# A minibinder against a Streptomyces anti-sigma factor antagonist

The binder covers a largely helical surface of the anti-sigma factor antagonist from Streptomyces sp. col6, where hydrophobic side chains lie among polar ones. The 83-residue minibinder meets it with helices 1 and 3. All structures and outcomes here are computed predictions, not laboratory measurements.

Target: MSPLKITPDETPAGPALQVIGELDYASSAALSLRTEALRLSPGQRLVVDLSGVEFCDSTGITALLAARQHAQAAGATMVLDAVPTHLIRIFTLTGLDQVFTFRPGDLA

Starting binder: MNSVEELKEALKFLVDIFISLFKEAKKMGREKSEAISKIMEEASKAFDEALKTIDDGGSPATLKEELNRLQGYLFEFLQELAA

Predicted starting complex, target first:
Amino acid sequence: MSPLKITPDETPAGPALQVIGELDYASSAALSLRTEALRLSPGQRLVVDLSGVEFCDSTGITALLAARQHAQAAGATMVLDAVPTHLIRIFTLTGLDQVFTFRPGDLA
Amino acid sequence: MNSVEELKEALKFLVDIFISLFKEAKKMGREKSEAISKIMEEASKAFDEALKTIDDGGSPATLKEELNRLQGYLFEFLQELAA
Repeated sequence: MSPLKITPDETPAGPALQVIGELDYASSAALSLRTEALRLSPGQRLVVDLSGVEFCDSTGITALLAARQHAQAAGATMVLDAVPTHLIRIFTLTGLDQVFTFRPGDLA
Repeated sequence: MNSVEELKEALKFLVDIFISLFKEAKKMGREKSEAISKIMEEASKAFDEALKTIDDGGSPATLKEELNRLQGYLFEFLQELAA
């Protein structure tokens, strides 16, 4: 089992999180804790880089939805970056591709 | 998409997502919201229909239409939680 690793960063538009490993029942709380600790201001973007996500289940997706709501509550926007192809497919089948905001070109 | 198995996987994801969102509504004190209760009732009916389609050996096209209805309810739920 690969432990989830979350690497924070800063961009000119706001904070960023790089998520690496398996985002599932055992690990999703770590993502939730990190997003809840973020300081977001109106007009900022929270970028969540999913390029390193090897596996994601419904609990992981729910944690991403909670992160999105946290950003919205602060007046900010969450943007998903570098979403792996297998996760894009699940998003499309569930309709979440219409819910999440993606970096330009990631959903081409 | 041709695969009934992929559509079943999507249905499982949606079931679990709705359950998790309802838990979030409970944390917010919104579990008795009329809007959320109606969304959960309609989603439950749609899940039952999709399960019956699977049991009856129904077409991937029919199952996809049922998934599309569930996607609409998901969007409504998320809007209610954001309100």

Each variant is compared with the parent sequence, the best design up to that point. Swaps are always in the binder.

## Along helix 1

What happens on swapping Phe13 to Met and Asp16 to Ser?

Result: Predicted binding is stronger, and both swaps enter the parent sequence. Met13 keeps the ring's contacts with target Ser58 and Ile90, trading Asp57 and Ile61 for Thr94. Ser16 only grazes Ser58, while binder Leu21 gains target Leu65. Flexible methionine may fit more easily, but the swaps' effects cannot be separated.

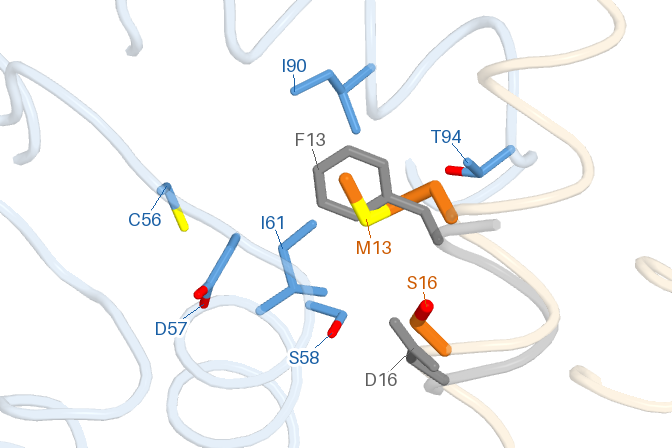
Phe13 to Met and Asp16 to Ser near target Ser58, Ile90 and Thr94, with old side chains gray, new ones orange and target residues blue. These views use one predicted model apiece and draw its polar contacts as dashes; the text goes by what most predictions agree on, which may be fewer bonds.

How do Ser16 to Asp, Leu21 to Met and Met28 to Gln fare?

Result: This variant is predicted to bind worse. Leu21 rests on target Thr62 and Leu65, whereas Met21 only brushes Leu65, a possible cost. Position 16 still skims Ser58, and position 28 has no lasting contact.

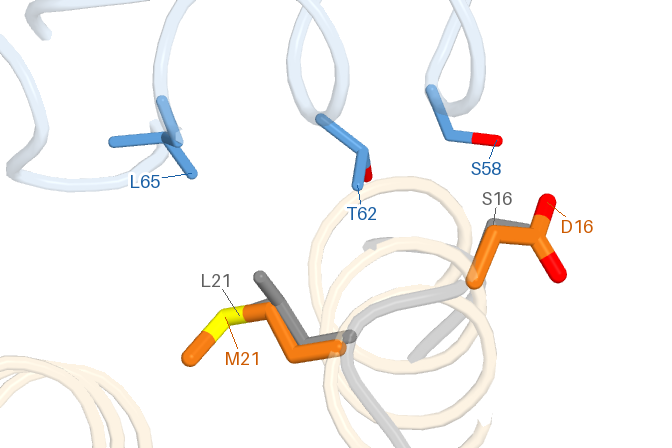
Leu21 to Met and Ser16 to Asp near target Ser58, Thr62 and Leu65.

What about Glu6 to Leu with Leu14 to Thr?

Result: The pair is expected to hurt greatly. In the parent, Glu6 lightly touches target Arg89 and Leu93, and Leu14 lies against Thr94. The variant cannot be placed reliably, so its contacts are unknown.

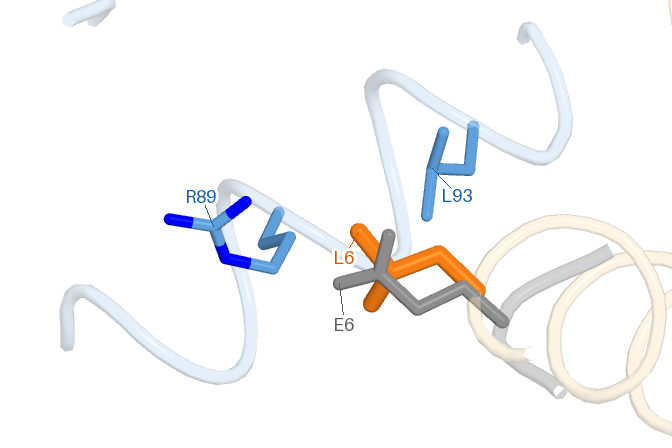
Glu6 to Leu beside target Arg89 and Leu93.

What follows from Val15 to Ile and Ser20 to Gly?

Result: The change is computed to be favorable, and both swaps are kept. Position 15 stays off the target, and Gly20 loses most of serine's contact with target Thr62. Binder Leu81 gains packing on Gln69 while Leu78 leaves Leu65, suggesting a small shift in seating.

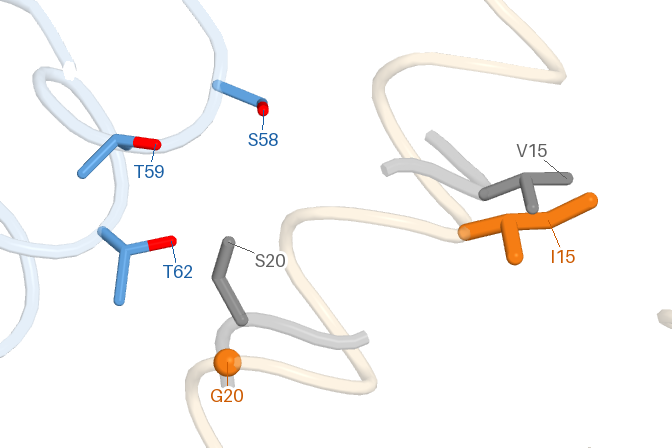
Ser20 to Gly and Val15 to Ile, with target Ser58, Thr59 and Thr62.

## Across helices 1 and 3

What do Glu6 to Trp, Gly20 to Gln and Leu81 to His do?

Result: Predicted binding is about the same, so the parent stays. Trp6 replaces a salt bridge to target Arg89 with packing on Arg89, Ile90 and Leu93. Gln20 hydrogen-bonds to Ser58, but His81 loses Gln69 and binder Leu21 loses Leu65. Gains and losses may cancel.

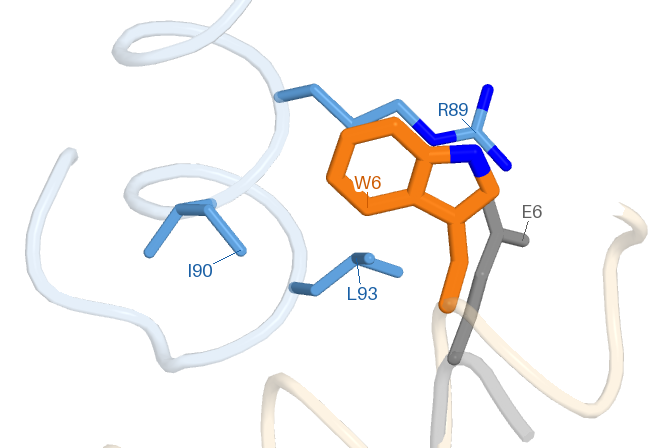
Glu6 to Trp beside target Arg89, Ile90 and Leu93.

And Glu6 to Ala, Leu14 to Phe and Gly20 to Gln?

Result: This variant is predicted to bind far worse. No trustworthy pose emerges. Alanine cannot form the salt bridge to target Arg89, and phenylalanine may crowd Thr94.

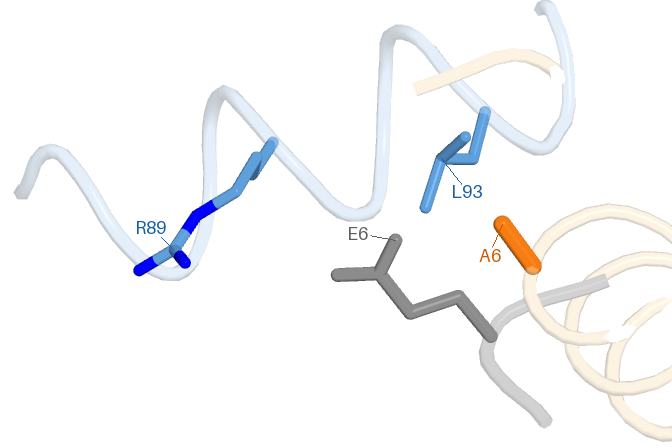
Glu6 to Ala near target Arg89 and Leu93.

How does helix 3 take Leu74 to Tyr, Leu78 to Val and Leu81 to Lys?

Result: The set is computed to be strongly unfavorable. Tyr74 extends from target Leu96 to Leu65 and Val99, but shorter Val78 loses Val99 and Lys81 scarcely meets Gln69. Binder Gln71 also leaves Gly95. The ring's added reach apparently does not make up for these losses.

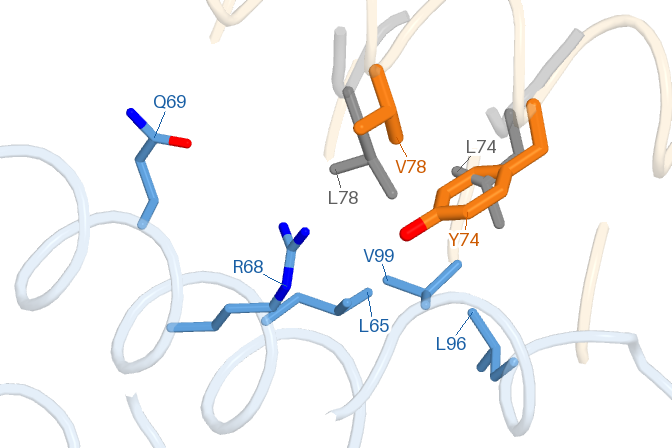
Leu74 to Tyr and Leu78 to Val, with target Leu65, Gln69, Leu96 and Val99.

What comes of Ala10 to Ser with Leu21 to Met?

Result: Predicted binding is much weaker, and the binder's placement is uncertain. In the parent, Ala10 sits on target Leu93 and Leu21 on Leu65. A polar hydroxyl may be a poor match for Leu93.

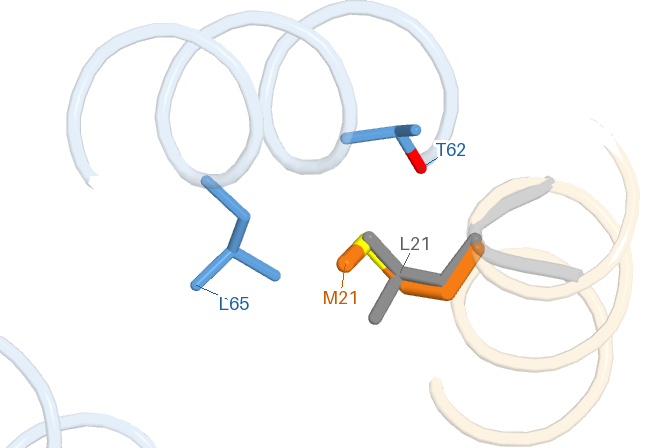
Leu21 to Met near target Thr62 and Leu65, with the variant laid onto the parent's pose.

## Around target Arg89, Leu93 and their neighbors

What about Asn2 to Asp, Glu6 to Leu and Leu14 to Phe?

Result: These are expected to hurt badly. The old residues contact target Leu93, Arg89 and Thr94, respectively. With no dependable pose for the variant, contacts cannot identify the cause.

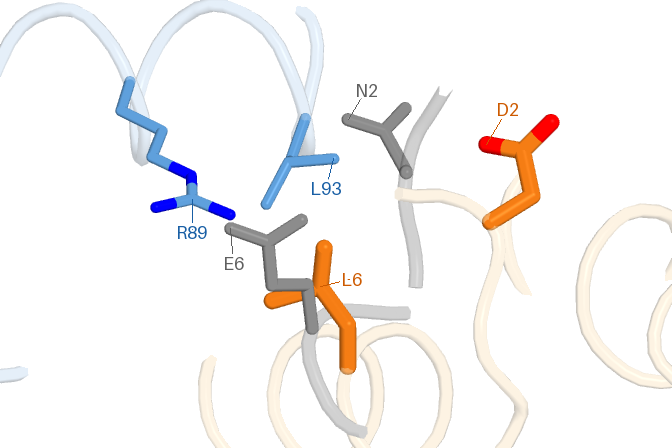
Glu6 to Leu and Asn2 to Asp near target Arg89 and Leu93.

How do Glu6 to Gln and Leu74 to Phe compare?

Result: The pair is computed to be unfavorable. Neutral Gln6 loses the salt bridge to target Arg89 and just brushes Leu93. Phe74 keeps Leu96 and adds Leu65, but binder Gln71 loses Gly95, as it does with Tyr74. A ring here may nudge helix 3.

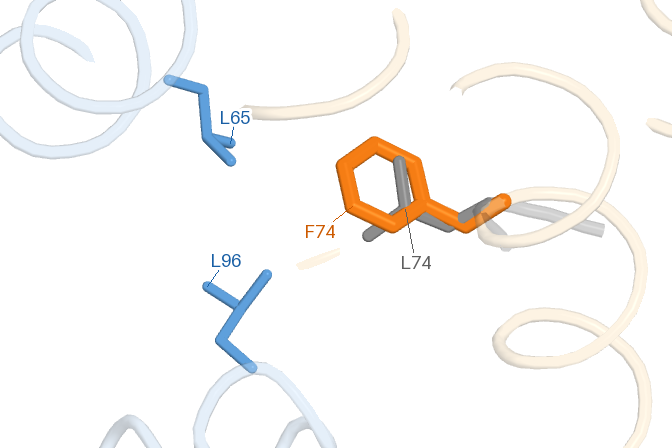
Leu74 to Phe beside target Leu65 and Leu96.

What happens with Asn2 to Gln and Ser16 to Asp?

Result: Predicted binding is essentially unchanged, and neither swap is kept. Gln2 rests on target Leu93 as asparagine does, and Asp16 grazes Ser58 like serine. Binder Leu81 loses Gln69 without evident cost.

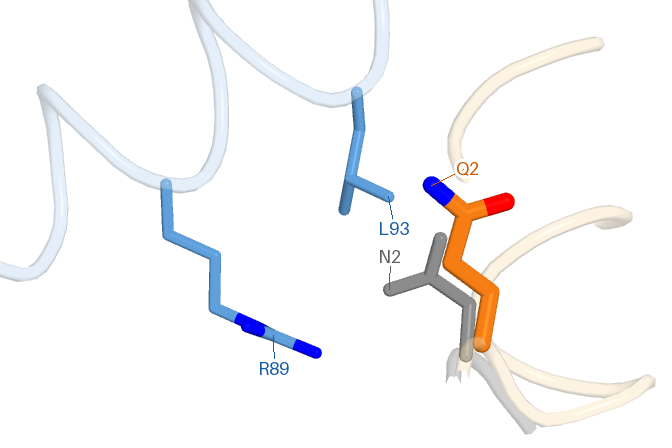
Asn2 to Gln near target Arg89 and Leu93.

What do Glu6 to Ile, Leu14 to Phe and Leu21 to Met bring?

Result: The variant is predicted to bind much worse. Phe14 and Met21 retain target Thr94 and Leu65, but Ile6 exchanges the Arg89 salt bridge for packing on Leu93. Binder Ala10 loses Leu93, and Gln71 loses its hydrogen bond to that residue's backbone, suggesting a disturbed fit.

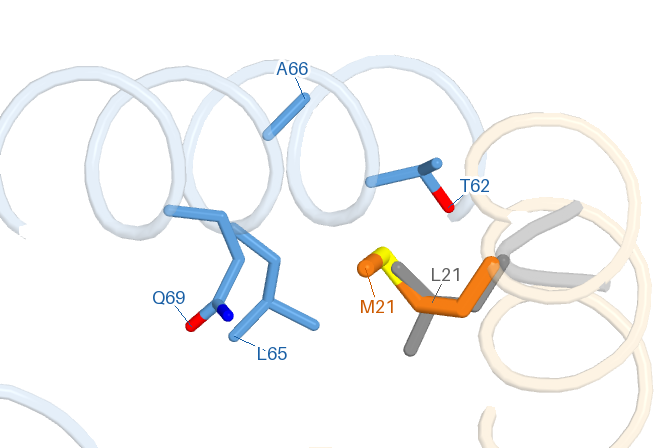
Leu21 to Met among target Thr62, Leu65, Ala66 and Gln69.

And Glu6 to Gly with Leu14 to Val?

Result: Predicted binding is far weaker, with no convincing pose. Glycine removes the charge facing target Arg89 and can destabilize a helix, while valine has less reach toward Thr94. Either could contribute.

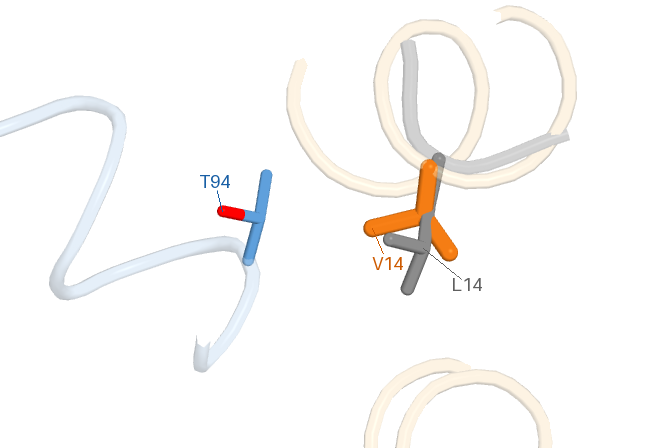
Leu14 to Val near target Thr94, with the variant laid onto the parent's pose.

How do Asn2 to Trp and Leu14 to Gln fare?

Result: They are computed to be highly unfavorable. Trp2 spreads from target Leu93 to Arg89 and Thr92, and Gln14 still meets Thr94, adding a hydrogen bond to its backbone. These contacts do not explain the drop, though burying a polar amide could be costly.

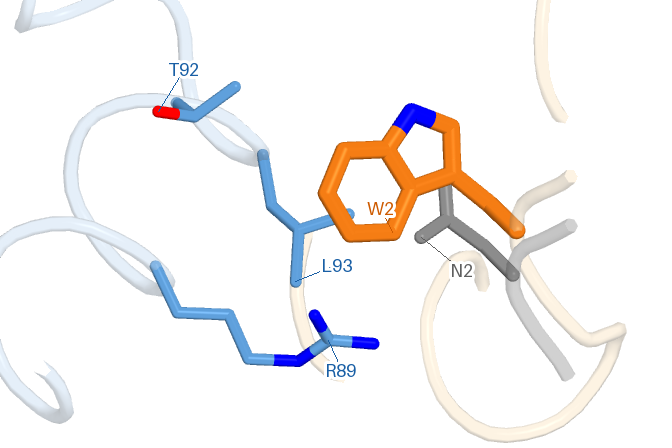
Asn2 to Trp beside target Arg89, Thr92 and Leu93.

## Around target Leu65, Gln69 and Val99

What does Leu21 to Met do alone?

Result: It is expected to help, and joins the parent sequence. Both side chains lie against target Leu65, so the gain may reflect a subtler fit by flexible methionine. Earlier losses with Met21 probably owe more to the surrounding sequence, and the Ser10 variant differs from this one only at position 10.

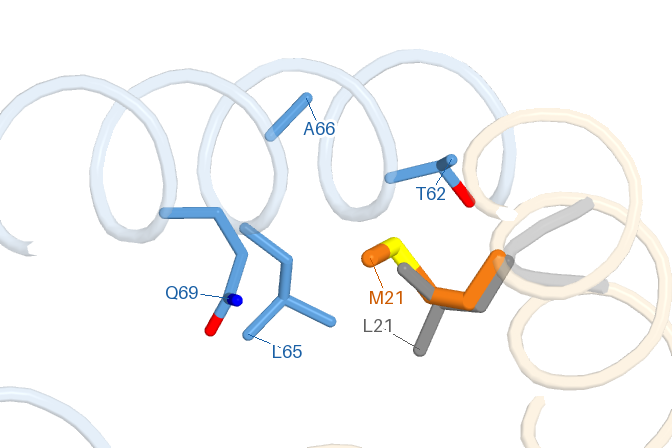
Leu21 to Met with target Thr62, Leu65, Ala66 and Gln69.

What about Met21 to Ala?

Result: This variant is predicted to bind far worse. Ala21 loses target Leu65 and only skims Thr62, while binder Glu24 loses Ala66. A methyl group seems too short to fill this space.

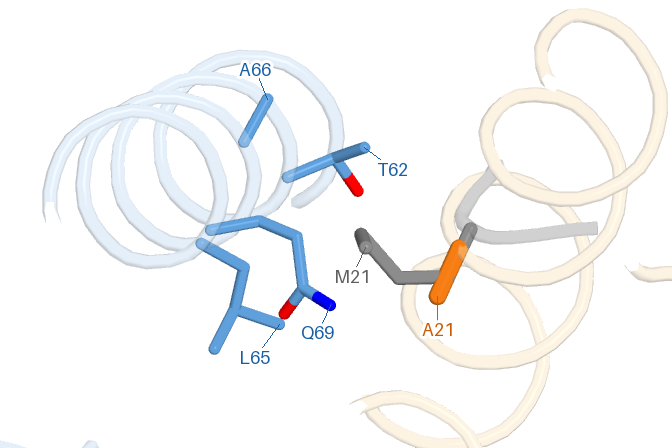
Met21 to Ala near target Thr62, Leu65, Ala66 and Gln69.

What follows from Phe75 to Arg, Ala82 to Ser and Ala83 to Gln?

Result: Predicted binding is stronger, and all three are kept. Arg75 retains phenylalanine's contact with target Val99 but not Gly95. Ser82 hydrogen-bonds to Gln69 and Gln72, which alanine only grazes, and position 83 stays clear. The new bonds are a plausible, untested explanation.

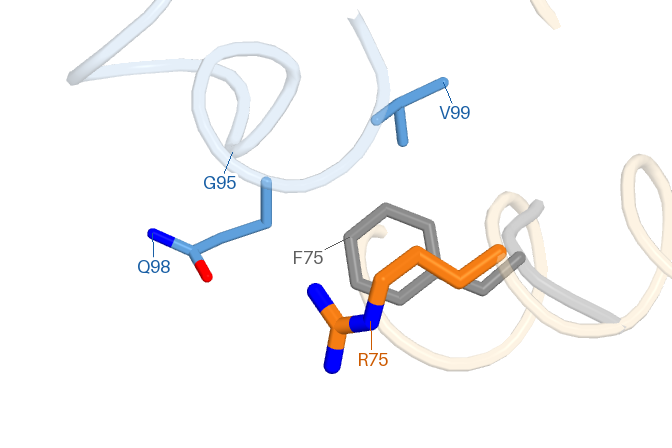
Phe75 to Arg beside target Gly95, Gln98 and Val99.

## The whole interface

This last variant is the best overall, with a confidently modelled interface and far stronger predicted binding than the start.

Final binder: MNSVEELKEALKMLISIFIGMFKEAKKMGREKSEAISKIMEEASKAFDEALKTIDDGGSPATLKEELNRLQGYLREFLQELSQ

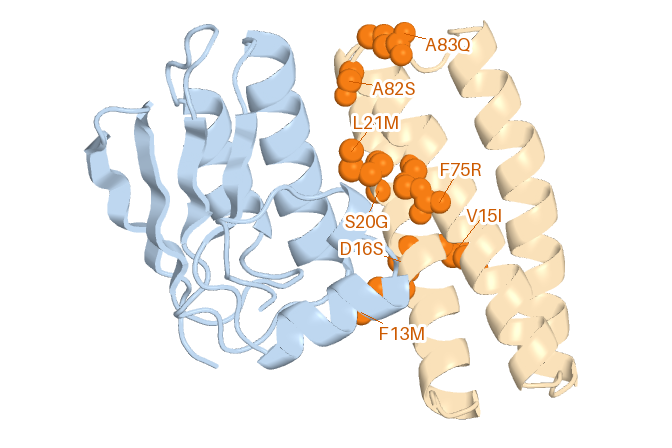
The final complex, with the target pale blue, the binder pale orange and side chains that differ from the start as orange spheres.

On helix 1, the predictions favor small, nonpolar Ala10 against target Leu93, hydrophobic Met13 and Ile17 around Ser58, Ile61 and Ile90, and a long hydrophobic side chain at 21, preferably methionine, against Leu65. Glu6 pairs with target Arg89, although a Trp6 variant holds level.

On helix 3, the favored design has Gln71 hydrogen-bonding to the backbone of target Leu93, Arg75 and Leu78 on Val99, Leu81 on Gln69, and a small hydroxyl at 82 for Gln69 and Gln72.

The predictions argue against serine at binder position 10 and alanine at 21. Every variant that replaces Leu14 or puts a ring at 74 is also predicted to bind worse, though each carries other swaps. Extra contacts alone do not ensure better predicted binding.